Q: The target is Ragulator complex protein LAMTOR5: MESALEEHLDETMKNPAVVGVLCTDQQGHTLGCRGSLTDDQGGVVSVLAQQAAALCKDPTDTPTVVLESDTGNVLVRRHGTITVAVHKIAS

The starting binder is a nanobody, numbered sequentially along its chain: QVQLQESGGGLVQPGGSLRLSCAASGYPSDNLIMNWVRQAPGEGREWVSGILVILGIKYYADSVKGRFTIARDNVKNTLYLLMDSLKSDDTAVYYCARVDLTRDGRILEIYWGQGTQVTVSS

Predicted starting complex, target first:
Amino acid sequence: MESALEEHLDETMKNPAVVGVLCTDQQGHTLGCRGSLTDDQGGVVSVLAQQAAALCKDPTDTPTVVLESDTGNVLVRRHGTITVAVHKIAS
Amino acid sequence: QVQLQESGGGLVQPGGSLRLSCAASGYPSDNLIMNWVRQAPGEGREWVSGILVILGIKYYADSVKGRFTIARDNVKNTLYLLMDSLKSDDTAVYYCARVDLTRDGRILEIYWGQGTQVTVSS
């Protein structure tokens, strides 16, 4: 997970629209981050994604949660036991 | 006892707008998320939008971002969903939901309203 995760984070950052990425475990502990997103944001990101998913009953409909920011949107999605947040600049 | 009552649903043409309201009563909490959730006939529940009350963080499902706006009047204890640019696939019963969280951010309790019907049809 650790070396594959680091490669995934680096690959995500190759998209020029992406200025930050953050991965957390189920409890909101940061597994890794790059760019504009920092490890102290893992708790809130995880909570928002987790509660949104709990209100959906269709396991194939994992919502992408969008948080607004001054410099674009933070897109948050759960992938199994991890939560991934991607900060994209305004298009 | 926490109680939630939605209103404002109705029939609207595609491209139209509606404002939903959720009157909330019951014991206040410091750590809660107020939500809109919808359910189309024969479908599972789909989360639409939420607001983390203590921090004022508003967030949206990707499918409604840019078209829907969540808002809360703390004085009236009323949650709103302003829906613009409505499409036929927005047709659903819309529920207000309150999620109380533990200090650590885990779900403690979920409270549901009775729902209000939104129908988008030409």

All structures and binding effects here, however plausible, are predictions rather than measurements.

Does the binder mutation pair p.Tyr59Arg and p.Gly105Arg strengthen binding?

A: No, predicted binding gets far weaker. In CDR2, Tyr59 lies against target Leu48, Val65 and Leu67 and hydrogen-bonds to Gln51, while Gly105 in CDR3 grazes target Val47. The variant has no reliable placement, perhaps because these hydrophobic surfaces suit charged side chains poorly.

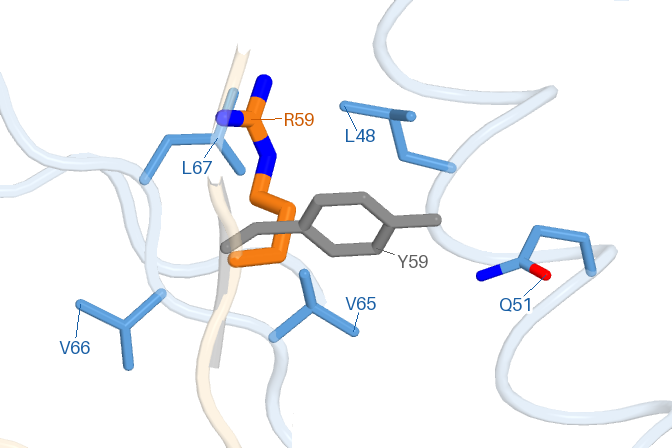
p.Tyr59Arg on the earlier pose, with the old side chain gray, the new orange, and target residues including Leu48, Gln51 and Val65 blue. Dashes in these pictures mark polar contacts in a single prediction; a bond that most other predictions lack is treated as absent in the text.

Q: Would a variant with p.Ile57Leu and p.Gly105Leu be preferred over the starting design?

A: Yes, it is predicted to bind better and becomes the best design so far. Leu57 in CDR2 keeps isoleucine's contact with target Leu67, while Leu105 covers target Gly43 and Val47, plausibly burying more nonpolar surface. Binder Arg45 and Leu101 also gain contacts with target Cys56 and Val47, respectively.

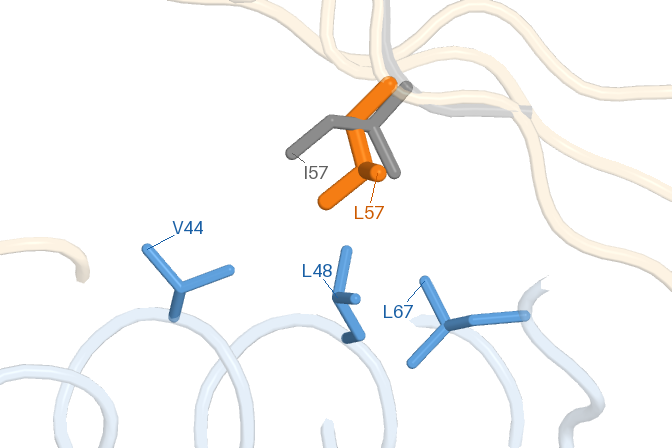
p.Ile57Leu beside target Val44, Leu48 and Leu67.

Q: Are p.Ile33Leu, p.Asn35Gln and p.Ile107Ser likely to reinforce the interaction?

A: No, they are expected to undermine it severely. Binder Ile33, Asn35 and Ile107 all meet the target's helical Gln51, Asn35 through a hydrogen bond. Reshaping that cluster may explain why no dependable pose emerges.

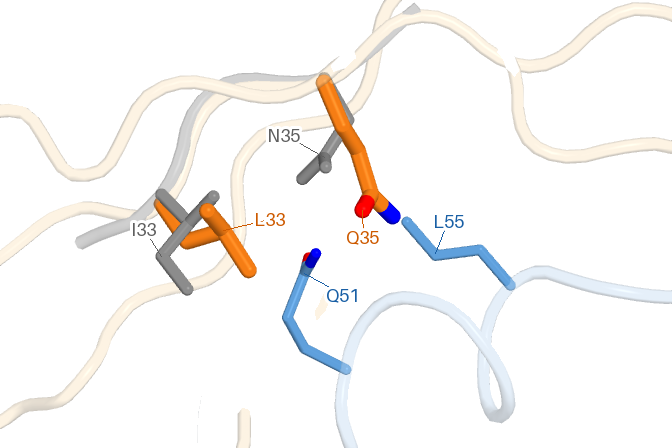
p.Ile33Leu and p.Asn35Gln on the earlier pose, with target Gln51 and Leu55.

Q: How does a variant with p.Ile33Met, p.Ala97Arg and p.Leu101Ser compare with the best design so far?

A: Its predicted affinity falls far short, and its placement is uncertain. The original residues touch target Gln51, Leu55 (lightly) and Val47, respectively. Arginine may crowd the space alanine occupies, and serine offers less hydrophobic surface than leucine.

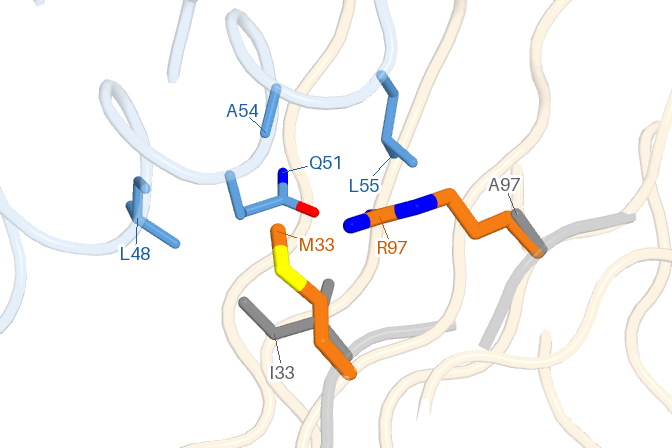
p.Ile33Met and p.Ala97Arg on the earlier pose, with target Gln51 and Leu55.

Q: Is combining p.Leu55Met, p.Ala97Trp and p.Ile107Met a gain, a loss or neutral?

A: A large predicted loss. Beforehand, the binder's own Leu55 brushes target Val44, Ala97 brushes target Leu55, and Ile107 rests on target Gln51. Tryptophan may be too bulky, but there is no trustworthy pose to confirm it.

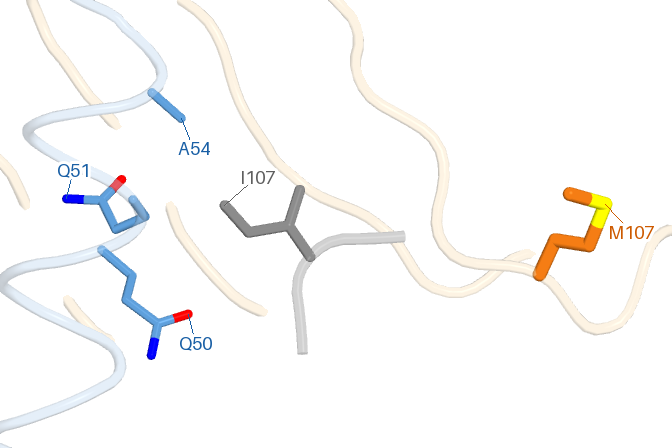
p.Ile107Met on the earlier pose, with target Gln50, Gln51 and Ala54.

Q: Do p.Leu55Arg and p.Tyr59Ile make the nanobody bind better?

A: Yes, computed binding goes up, and both are carried forward. Arg55 only skims target Val44, as leucine does. Ile59 gives up the hydrogen bond to target Gln51 but keeps Leu48, Val65 and Leu67, suggesting that an aliphatic side chain is enough for this patch.

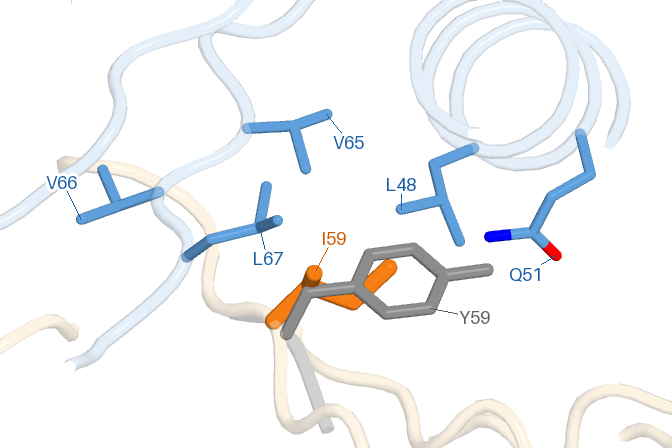
p.Tyr59Ile among target Leu48, Gln51, Val65 and Leu67.

Q: Do p.Ser29Phe and p.Leu52Tyr strengthen binding?

A: No, modelled binding gets much weaker, with no settled pose. Ser29 in CDR1 has no lasting target contact, and Leu52 in CDR2 only grazes target Val44 and Leu48, so the contacts do not explain the drop.

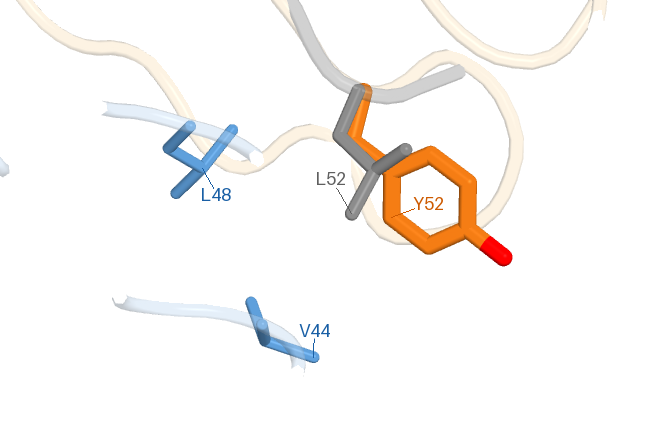
p.Leu52Tyr on the earlier pose, with target Val44 and Leu48.

Q: Would a variant with p.Ile54Arg, p.Arg103Gly and p.Arg106Gln be preferred over the best design so far?

A: No, neither is predicted to bind better. Binder positions 54 and 103 make no consistent contact before or after. At 106, arginine's packing against the target's loop residue Gln27 gives way to faint contact with Gln27 and Gln50.

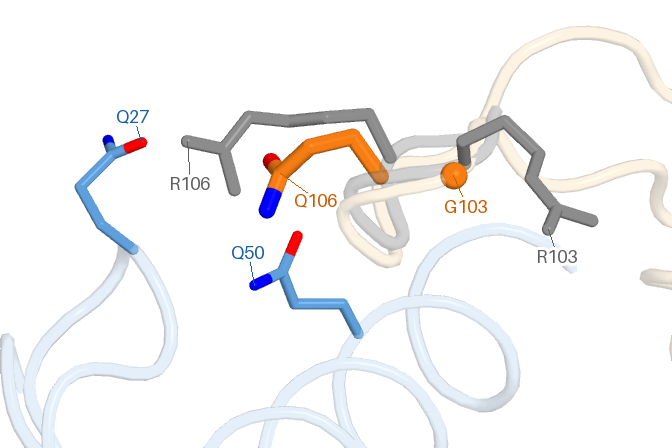
p.Arg106Gln and p.Arg103Gly with target Gln27 and Gln50.

Q: Are p.Leu32Ser and p.Arg106Gln likely to reinforce the interaction?

A: No, it is expected to stay much as it is. Binder position 32 remains out of steady contact, and Gln106 scarcely reaches target Gln27, so arginine's packing there seems dispensable.

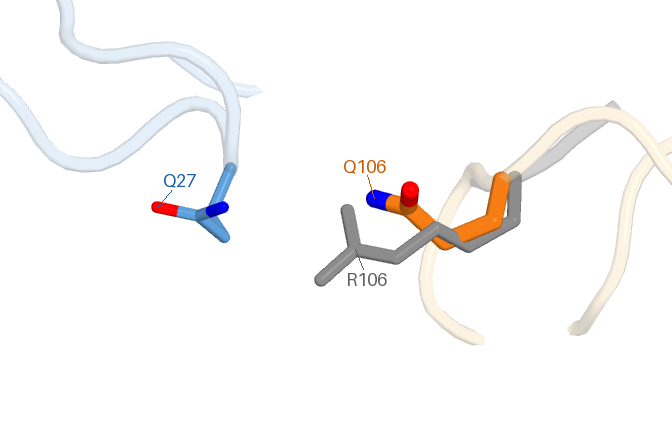
p.Arg106Gln with target Gln27.

Q: How does a variant with p.Asn35Asp and p.Ile59Val compare in affinity?

A: It is predicted to fall far below the best design so far, and cannot be placed reliably. Aspartate puts a charge where Asn35 in CDR1 meets target Gln51 and Leu55. Valine may reach target Leu48, Val65 and Leu67 less well than Ile59. Either could be responsible.

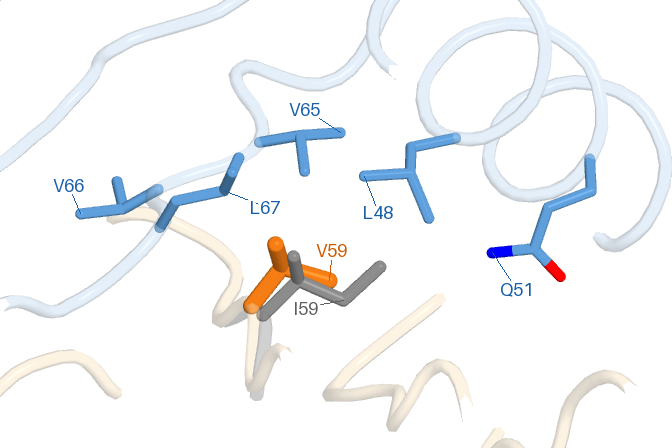
p.Ile59Val on the earlier pose, with target Leu48, Val65 and Leu67.

Q: Gain, loss or neutral for p.Ile59Tyr with p.Val99Ile?

A: A heavy computed loss, without a convincing pose. Ile59 sits on target Leu48, Val65 and Leu67, and Val99 in CDR3 on target Leu55. Tyr59 fits in earlier designs, so crowding at 99 is plausible, though not isolated here.

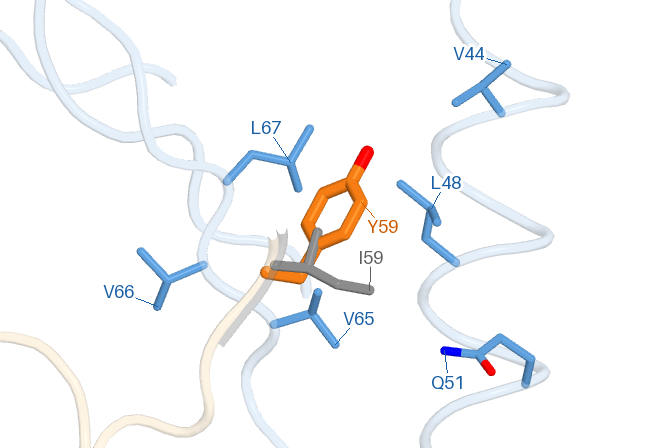
p.Ile59Tyr on the earlier pose, with target Leu48, Gln51, Val65 and Leu67.

Q: Do p.Asn35Ile, p.Leu105Trp and p.Arg106Thr improve binding?

A: No, predicted binding is far worse and the pose unclear. Isoleucine cannot make Asn35's hydrogen bond to target Gln51, and tryptophan may not fit where Leu105 lies along target Gly43, Val44 and Val47. Arg106's contact with target Gln27 probably matters less.

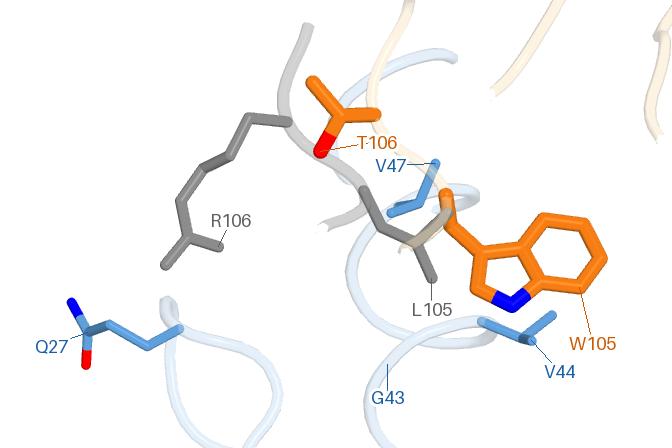
p.Leu105Trp and p.Arg106Thr with target Gln27, Gly43, Val44 and Val47.

Q: Do p.Leu52Val, p.Leu101Lys and p.Ile107Tyr strengthen binding?

A: No, modelled binding weakens sharply, leaving no credible placement. Leu52 has only marginal contacts, but Leu101 leans on target Val47 and Ile107 on target Gln51. A charge at 101 or a ring at 107 could disturb this CDR3 packing.

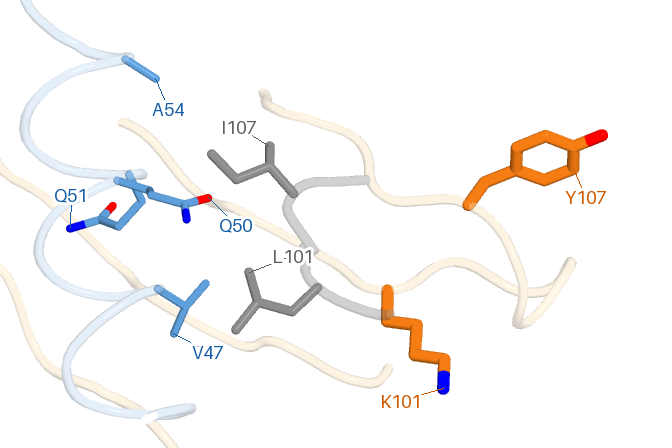
p.Ile107Tyr and p.Leu101Lys on the earlier pose, with target Val47, Gln50 and Gln51.

Q: Would p.Leu105Gly with p.Arg106Gln be preferred over the best design so far?

A: No, their predicted binding is about equal. Gly105 keeps just a trace of contact with target Val47, and Gln106 loses touch with target Gln27. Leu105's packing on the helix therefore appears less important than it looks.

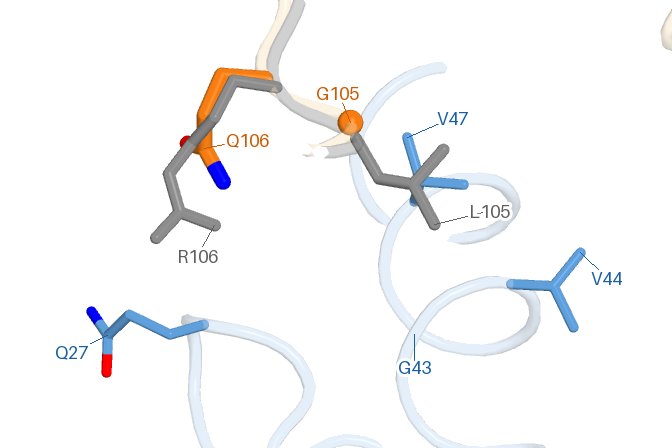
p.Leu105Gly and p.Arg106Gln with target Gln27, Gly43, Val44 and Val47.

Q: Are p.Leu105Val and p.Ile107Thr likely to reinforce the interaction?

A: No, they are expected to undermine it badly, and no clear pose results. Since binder position 105 tolerates glycine, suspicion falls on losing Ile107's packing against target Gln51, although valine's branching could also fit poorly near target Val47.

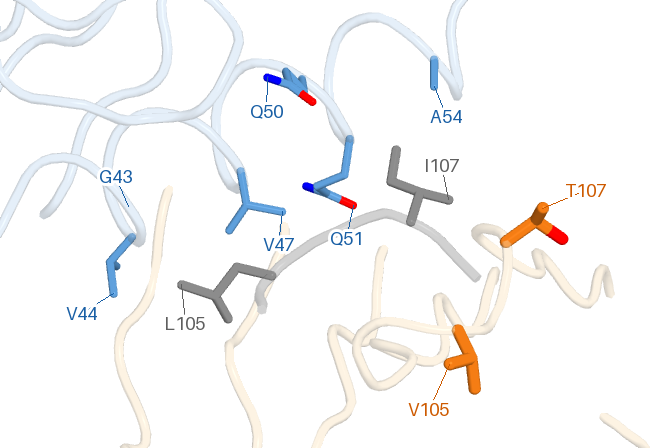
p.Leu105Val and p.Ile107Thr on the earlier pose, with target Val44, Val47 and Gln51.

Q: How does a variant with p.Ile33Gln and p.Ala97Leu compare?

A: Its predicted affinity trails the best design so far by a wide margin, with the pose in doubt. Glutamine replaces a nonpolar partner of target Gln51, and leucine may overfill the space beside target Leu55.

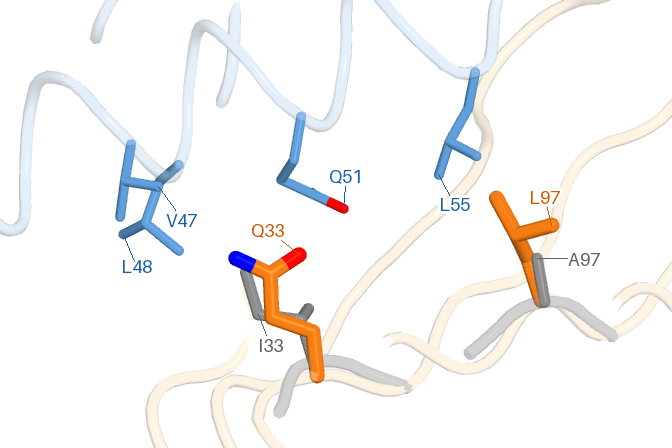
p.Ile33Gln and p.Ala97Leu on the earlier pose, with target Gln51 and Leu55.

Q: Is combining p.Leu52Tyr, p.Arg106Gln and p.Leu108Asp a gain, a loss or neutral?

A: A predicted gain, and all three are kept. Their own contacts hardly explain it: Tyr52 grazes target Leu48 much as leucine does, Gln106 trades packing on target Gln27 for light touches, and position 108 still lacks steady contact. Elsewhere, binder Arg55 settles onto target Val44 and Ala97 onto target Leu55, while Asp62 loses its backbone hydrogen bond to target Thr64. Tyr52 is evidently acceptable here, despite its poor showing alongside p.Ser29Phe.

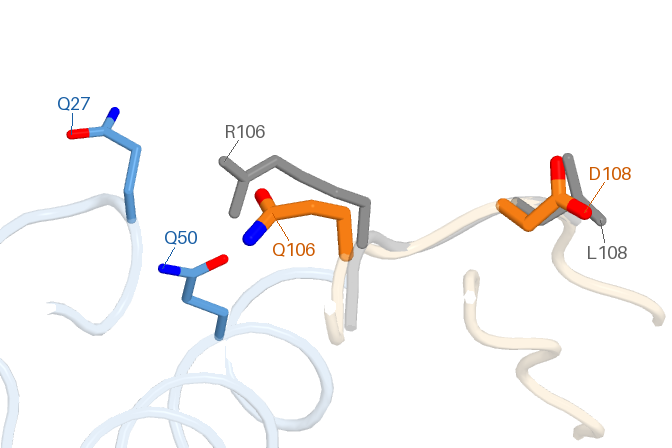
p.Arg106Gln and p.Leu108Asp with target Gln27 and Gln50.

Q: Which design is best overall?

A: That last variant, which has a confidently modelled interface and is predicted to bind far better than the start. It carries p.Leu52Tyr, p.Leu55Arg, p.Ile57Leu, p.Tyr59Ile, p.Gly105Leu, p.Arg106Gln and p.Leu108Asp: QVQLQESGGGLVQPGGSLRLSCAASGYPSDNLIMNWVRQAPGEGREWVSGIYVIRGLKIYADSVKGRFTIARDNVKNTLYLLMDSLKSDDTAVYYCARVDLTRDLQIDEIYWGQGTQVTVSS

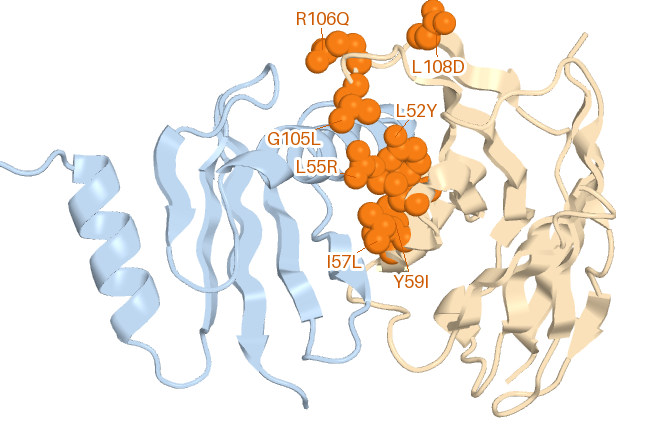
The final complex, with the target pale blue, the binder pale orange and side chains that differ from the start as orange spheres.

Q: What does this target want from a binder?

A: The predictions favor a largely hydrophobic face drawn from both framework and CDRs. Binder Val37, Ala97, Val99, Ile110 and Trp112 surround target Leu55. Target Gln51 takes a hydrogen bond from neutral Asn35, with nonpolar Ile33 and Ile107 alongside. Aliphatic Leu57 and Ile59 together cover target Leu48, Val65 and Leu67, and Leu101 covers target Val47. Backbone hydrogen bonds tie binder Lys58 and Tyr60 to the target strand at Glu68 and Val66.

The predictions allow leucine or glycine at binder position 105, and arginine or glutamine at 106. They argue against enlarging Ala97 or Val99, putting charge at 59 or 101, and replacing Ile33, Asn35 or Ile107, although each warning is inferred from variants with several mutations.